# Interface swaps in a minibinder against FlgN

The target was the FlgN protein of Lachnospiraceae bacterium MD335.

Target sequence: MDYRKTYELILNNLCSAYRKMLSMLDKIDGFDRLLNDVSDERRPDANLVYAIAAQKERMIAQLDSISVEVEELHVKLENMMSICQQIEELPMYKYLENLQLLTYYRINAIMNEEAVTTPQVIDKLTACKESMELDLMISEVPKEQRQIFMFVPDKK

Starting binder sequence: MDEEEELEELIEEFEELHDEIKEKMIELKKSGKPDGPSTAEIVKAMPTMWRYYRLAIRMVIKKFAE

A model of the two together, with the target as the first chain:
């Protein structure tokens, strides 16, 4: 008879899930900025880079899990809305729509930023490696001893 | 050698996925909704976006590991 408890719970869970997604996306954005900063250092700290990557992966794994939950909750909400059209007029439903759109824009903003910054990080790391190899070749290693220089090869 | 080939494959996949996502966004804009994408369009896009973020991580790790 009265479905109010059911659809209010679904709406609350959806809003909570989207807020969690936004929090994790903000953290990914922060880690992307930190990674860019680390790549600007004269000698980037490999342990820090790996730690940043691990934290990003943890956030993405949680985003994966939450997006499965979100999909399931939306199916339930659409079923309820087919019975109770008044749900679309609720302030909480309007709030949910705003969270969805904000989340969508945040997701795309991070993608656009990574499309630019990830290649830049790769280029910076490449340039740093070439500079280190040149410094070793010039400093204490005469040209005839070039095989010593190969102790700093591309392959750790 | 193999690690450099793996990085090049990741970069290619990253660029291809970016193009795929851009094409989808263009299709969504052509659908003409002034208030943005539907719930279904937003939710359906999510797994692809998570894969894109993961590719970015893998490229950096692969470069740094070598």
């Amino acid at each position: 008879m009265d479905y109010r408890k059911t659809y209010e719970l679904i709406l609350n869970n959806l809003c909570s899930a989207y807020r969690k997604m936004l929090s994790m996306l903000d953290k990914i954005d922060g880690f992307d900025r930190l990674l860019n900063d680390v790549s600007d250092e004269r000698r980037p700290d490999a342990n820090l880079v790996y730690a940043i990557a691990a934290q990003k992966e943890r956030m993405i794994a949680q985003l994966d899990s939450i997006s499965v939950e979100v999909e399931e909750l939306h199916v339930k909400l659409e079923n309820m809305m087919s019975i109770c059209q008044q749900i679309e007029e609720l302030p909480m439903y309007k709030y949910l729509e705003n969270l969805q759109l904000l989340t969508y824009y945040r997701i795309n903003a991070i993608m656009n930023e990574e499309a630019v910054t990830t290649p830049q990080v790769i280029d910076k790391l490449t340039a740093c490696k070439e500079s280190m190899e040149l410094d070793l070749m010039i400093s204490e290693v005469p040209k005839e001893q070039r095989q010593i220089f190969m102790f700093v090869p591309d392959k750790k | 050698m193999d690690e450099e080939e793996e990085l090049e494959e990741l970069i290619e996949e990253f660029e291809e996925l970016h193009d795929e996502i851009k094409e989808k966004m263009i299709e969504l804009k052509k659908s003409g909704k002034p208030d943005g994408p539907s719930t279904a369009e937003i939710v359906k896009a999510m797994p692809t976006m998570w894969r894109y973020y993961r590719l970015a991580i893998r490229m950096v790790i692969k470069k740094f590991a070598e």

All structures and binding outcomes described here were computational predictions, and none was measured.

## The central contacts and their flanks

The first mutant combined H to F at binder position 18 with I to L at position 42, and was expected to bind far more weakly than the starting design, which remained the reference. F18 leaned on target M111 and A115, which histidine had only grazed, while L42 kept target Y104 but lost Q100. The binder shifted, suggesting that the new side chains did not fit the original arrangement.

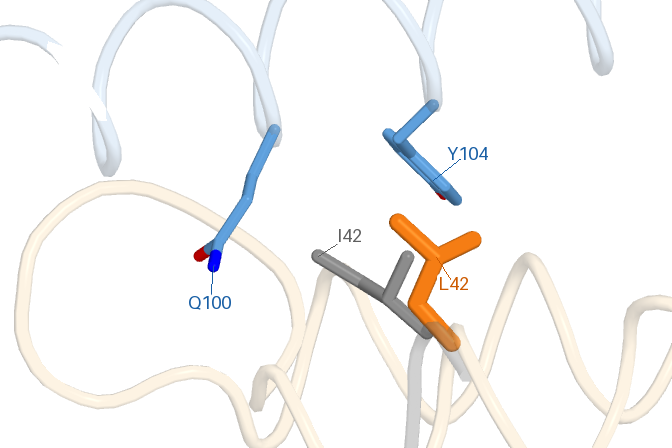
I to L at position 42 near target Q100 and Y104, with the old side chain gray, the new one orange and target residues blue. In every panel, a dashed line is a polar contact in that particular model; the discussion ignores those that don't recur across predictions.

Swapping W to I at position 50 and R to M at position 54 was expected to reduce affinity greatly. W50 had lain against target M21, L63, D64 and I107 and hydrogen-bonded to S67, while R54 had formed salt bridges with target E57 and D64. Neither replacement could supply those polar bonds, and no reliable binding arrangement emerged.

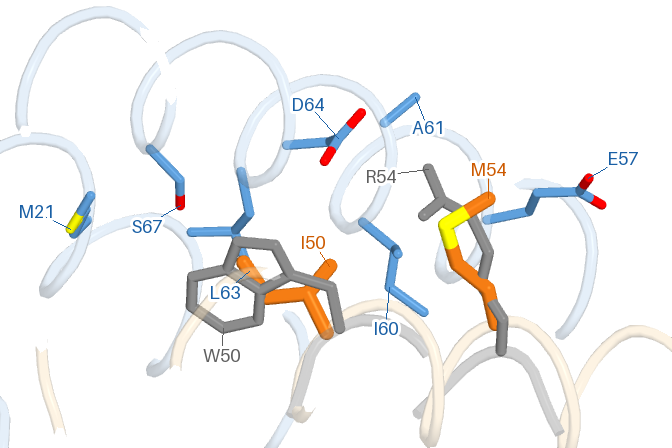
W to I at position 50 and R to M at position 54, with target M21, E57, D64 and S67.

F to L at position 14, with A to F at position 56, also gave a much weaker predicted binder. The original residues had touched target A115 and T118, respectively. The mutant could not be placed with confidence, so crowding by the larger F56 was only a possible explanation.

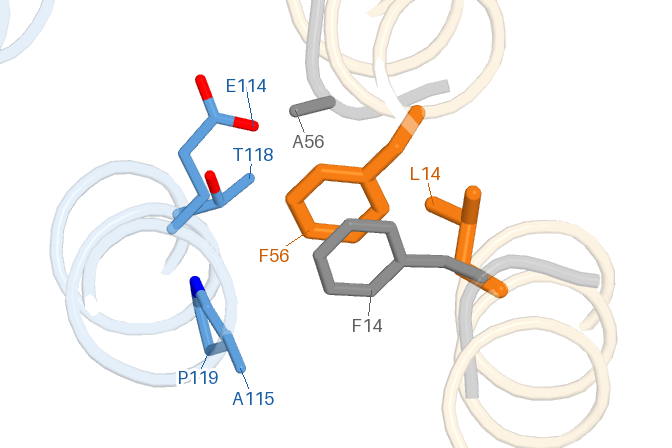
F to L at position 14 and A to F at position 56, overlaid on the reference pose near target A115 and T118.

A large drop in affinity was expected from W to M at position 50 and K to I at position 63. M50 retained only target L63 and D64, and I63 lacked lysine's hydrogen bond to target T126. The pose moved, perhaps because methionine could not fill the space of the broad indole ring.

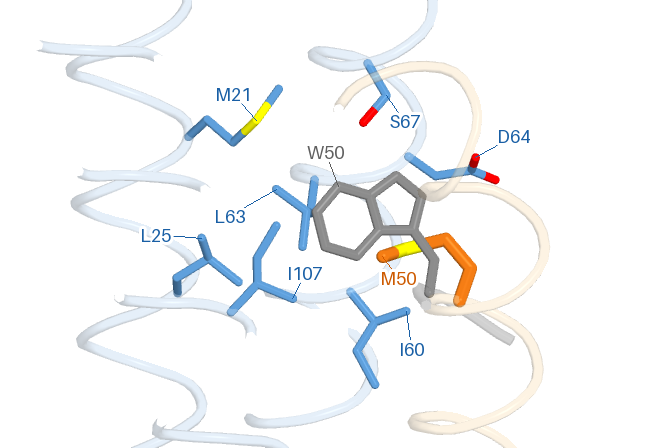
W to M at position 50 among target M21, L63, D64, S67 and I107.

The mutant carrying I to G at position 21 and Y to F at position 53 was expected to be a weaker binder. G21 nearly lost touch with target M111. F53 kept the ring's hydrophobic neighbors but gave up a hydrogen bond to the backbone of target I107. Either loss could have mattered, as could glycine's tendency to loosen helices.

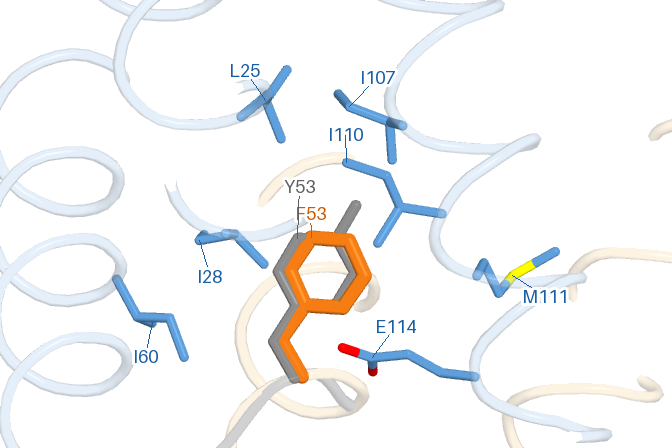
Y to F at position 53 among target L25, I60, I107, I110 and M111.

Two lysine swaps, P to K at position 37 and Y to K at position 53, were expected to reduce affinity sharply. Position 37 lost target Y104. In a shifted pose, K53 left target L25, I60, I110 and M111 for salt bridges with D32 and E114, close to the like charge of target K56. Charge pairing apparently did not compensate for the lost nonpolar contacts.

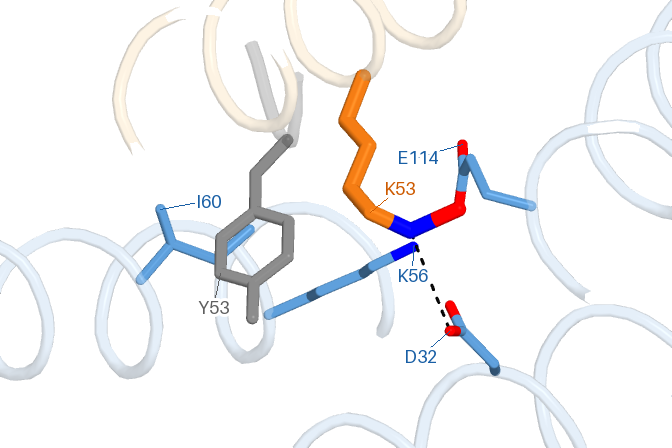
Y to K at position 53 near target D32, K56 and E114, with the old binder overlaid on the new pose.

## The end of helix 2 and the aromatic contacts

I to L at position 42, paired with F to L at position 64, was expected to enhance affinity, and this mutant became the reference. L64 kept target V49 and exchanged A46 and L125 for Y50, while L42 again lost target Q100. Elsewhere, binder M25 gained a backbone hydrogen bond to target Y104, although some central contacts lapsed. Neither swap could be credited alone.

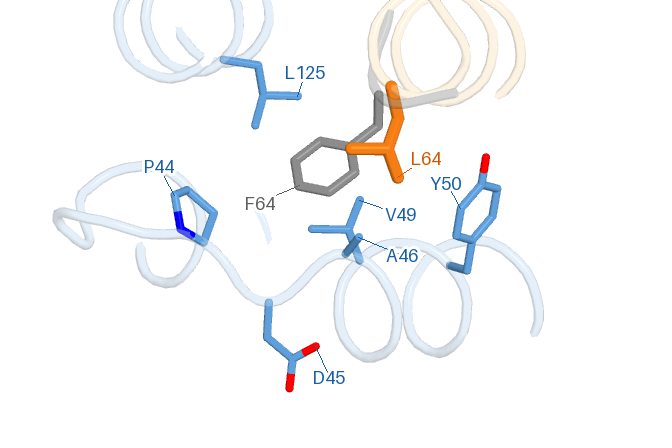
F to L at position 64 beside target A46, V49, Y50 and L125.

With K to R at position 29 and Y to Q at position 53, a far weaker binder was expected. R29 settled against target Y104, but Q53 kept only target I60, losing L25, I110 and the hydrogen bond to I107. A polar amide seemed poorly suited to this hydrophobic pocket.

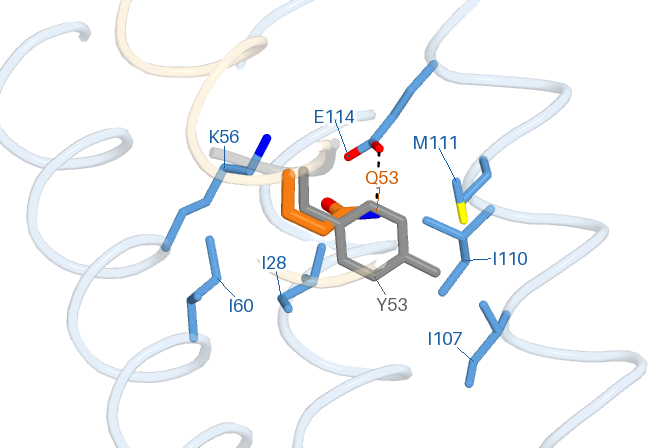
Y to Q at position 53 near target I60, I107 and I110.

Swapping M to F at position 25 and L back to F at position 64 was expected to reduce affinity. F25 reached target M111 but lacked the backbone hydrogen bond to Y104, and F64 regained target A46 and L125. Binder M59 also lost target T118. Touching more residues did not make the larger rings an improvement.

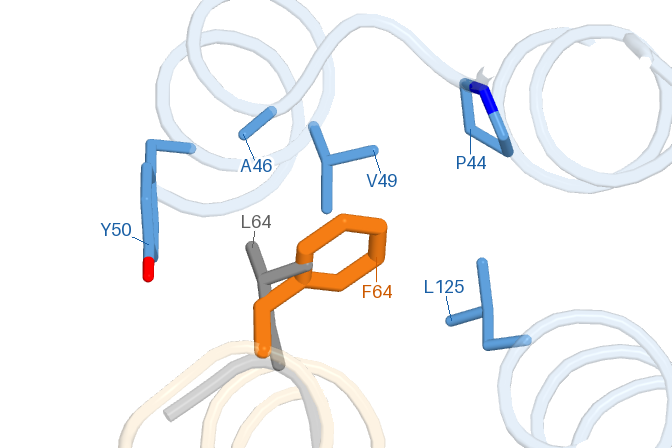
L to F at position 64 beside target A46, V49, Y50 and L125.

F to E at position 14 together with W to I at position 50 was expected to weaken binding severely. F14 had covered target E114, A115 and T118, and W50 had occupied the site around target M21 and L63. No dependable pose was found, plausibly because a large anchor was gone and an acid had been introduced near target E114.

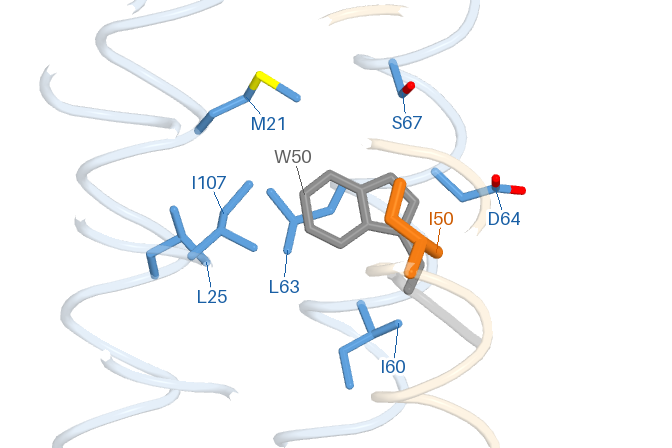
W to I at position 50 among target M21, L25, L63, S67 and I107.

## Helix 1 and the rim

The pair H to I at position 18 and K to M at position 63 was expected to reduce affinity greatly. H18 and K63 had hydrogen-bonded to target N112 and T126, respectively. Their nonpolar replacements could not preserve these bonds, which may explain why the complex became uncertain.

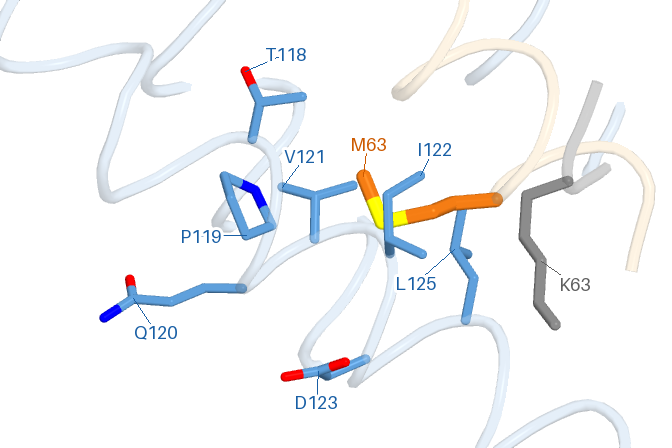
K to M at position 63, overlaid on the reference pose near target I122 and L125.

I to S at position 26 and E to R at position 66 produced a much weaker predicted binder. I26 had only brushed target Y104, and E66 had bonded to target K129 through the backbone. These sparse contacts did not explain the absence of a reliable pose, although arginine might have repelled target K129.

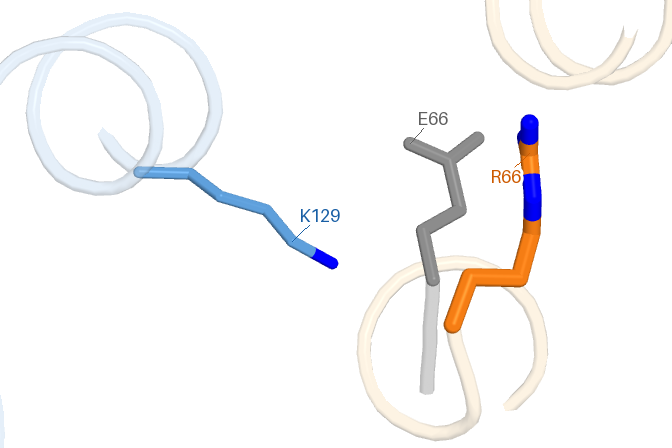
E to R at position 66, overlaid on the reference pose beside target K129.

Affinity was expected to fall steeply with F to R at position 14 and K to R at position 33. R33 preserved a salt bridge with target E97. R14 formed a new one with target E114 but abandoned A115 and T118, suggesting that this patch favored a ring's coverage over a charge.

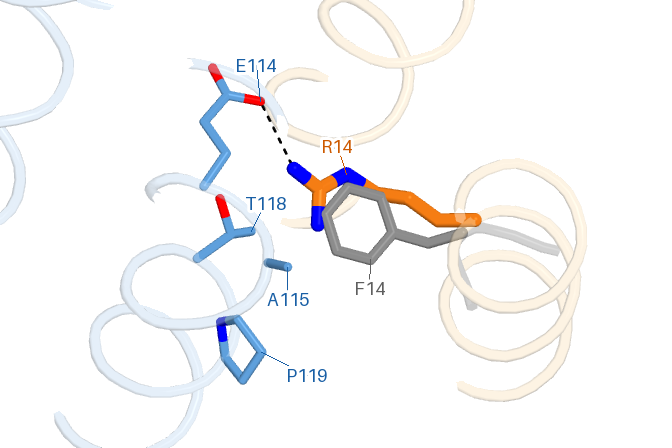
F to R at position 14 beside target E114, A115 and T118.

The mutant with I to F at position 11 and T to A at position 39 was expected to be a stronger binder, and became the reference. Where isoleucine had made no lasting contact, F11 reached target P119 and I122, and binder F14 also gained target P119. A39 stayed against target H74 without threonine's hydrogen bond to Q100. The wider nonpolar surface may have outweighed that loss.

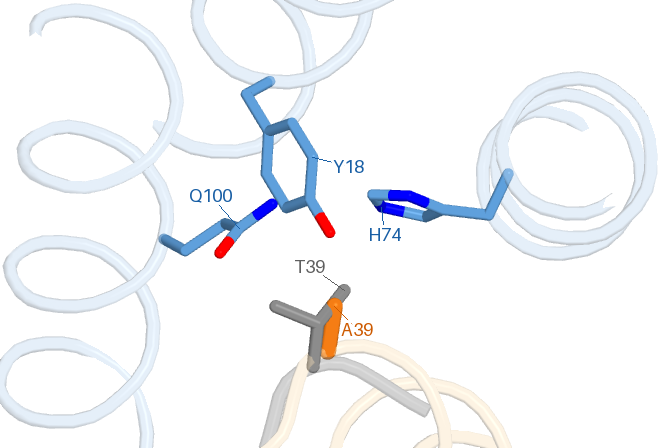
T to A at position 39 near target Y18, H74 and Q100.

## The middle of helix 2 and its neighbors

Combining K to M at position 29, I to W at position 57 and E to W at position 66 was expected to reduce affinity greatly. M29 lost target Y104 and Y105, while W57 added neighbors such as target L35 and I60, and W66 reached target P44 and M132. The binder shifted and its F11 and F14 lost contacts, possibly to accommodate the added bulk.

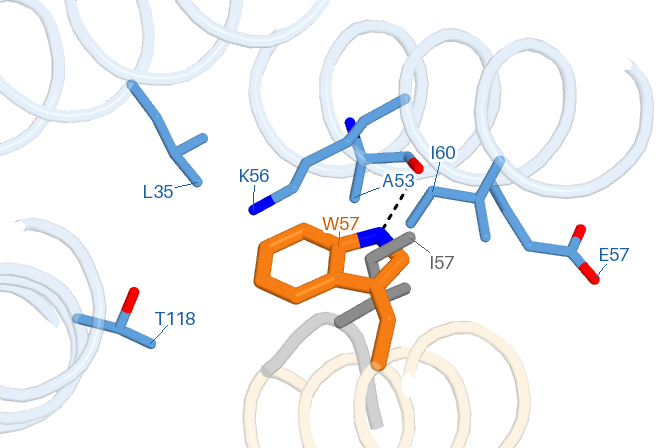
I to W at position 57 among target L35, A53, K56, E57 and I60.

E to K at position 4, I to L at position 21 and Y to F at position 53 were together expected to enhance affinity, and all entered the reference. K4 had no persistent target partner, L21 kept target M111, and F53 held its pocket while adding target E114. The tyrosine hydroxyl thus appeared dispensable, pointing to glycine as the likelier liability in the earlier F53 mutant, although the backgrounds differed.

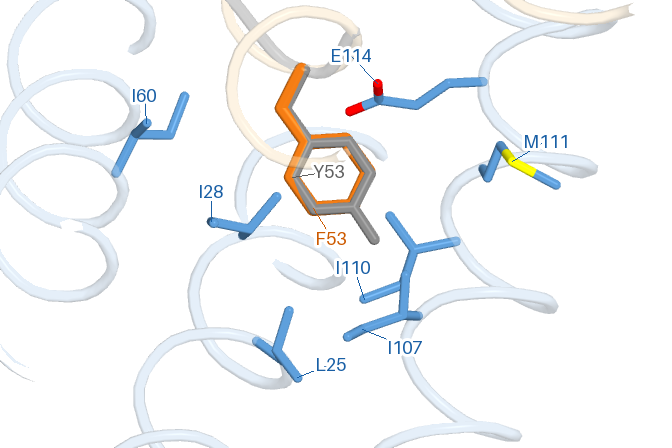
Y to F at position 53 among target L25, I60, I110, M111 and E114.

L to F at position 28 with I to T at position 57 was expected to give a far weaker binder. F28 still met target Y104, and T57 added a hydrogen bond to target K56. These local contacts did not explain the decline, but binder H18 and M25 lost their hydrogen bonds to target N112 and Y104, hinting at a disturbance along helix 1.

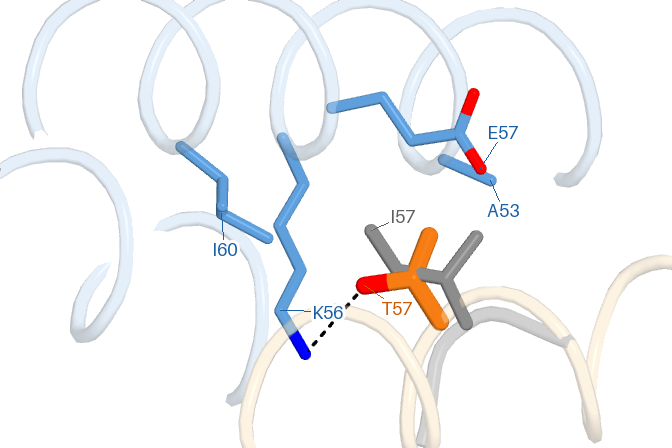
I to T at position 57 beside target A53, K56 and E57.

## The whole interface

The best design carried K4, F11, L21, A39, L42, F53 and L64, and was expected to be a much stronger binder than the starting design.

Final binder sequence: MDEKEELEELFEEFEELHDELKEKMIELKKSGKPDGPSAAELVKAMPTMWRYFRLAIRMVIKKLAE

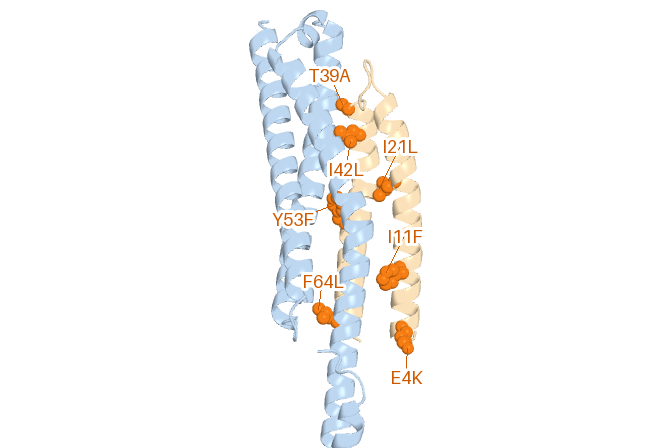
The final complex, with the target pale blue, the binder pale orange and side chains that differ from the start as orange spheres.

The predictions favored an aromatic center on binder helix 2: W50 against target M21, L63 and I107, with a hydrogen bond to S67, and F or Y at position 53 among target L25, I60, I110 and M111. On helix 1, they favored binder F11, F14, L21 and M25 as a nonpolar strip along the target from Y104 to I122. Moderate aliphatic side chains suited binder positions 42, 57 and 64, and alanine sufficed at 39. The preferred designs also kept binder R54 paired with target E57 and D64, binder H18 with target N112, and binder K63 with target T126.

Because swaps came in groups, these single-position preferences remained inferences. The predictions disfavored mutants that shrank W50, placed polar or charged residues at 14 or 53, removed the side chain at 21, or made 18, 54 or 63 nonpolar. Mutants with bulky rings at 56, 57 or 66 also fared poorly, and new salt bridges did not make up for lost aromatic contacts.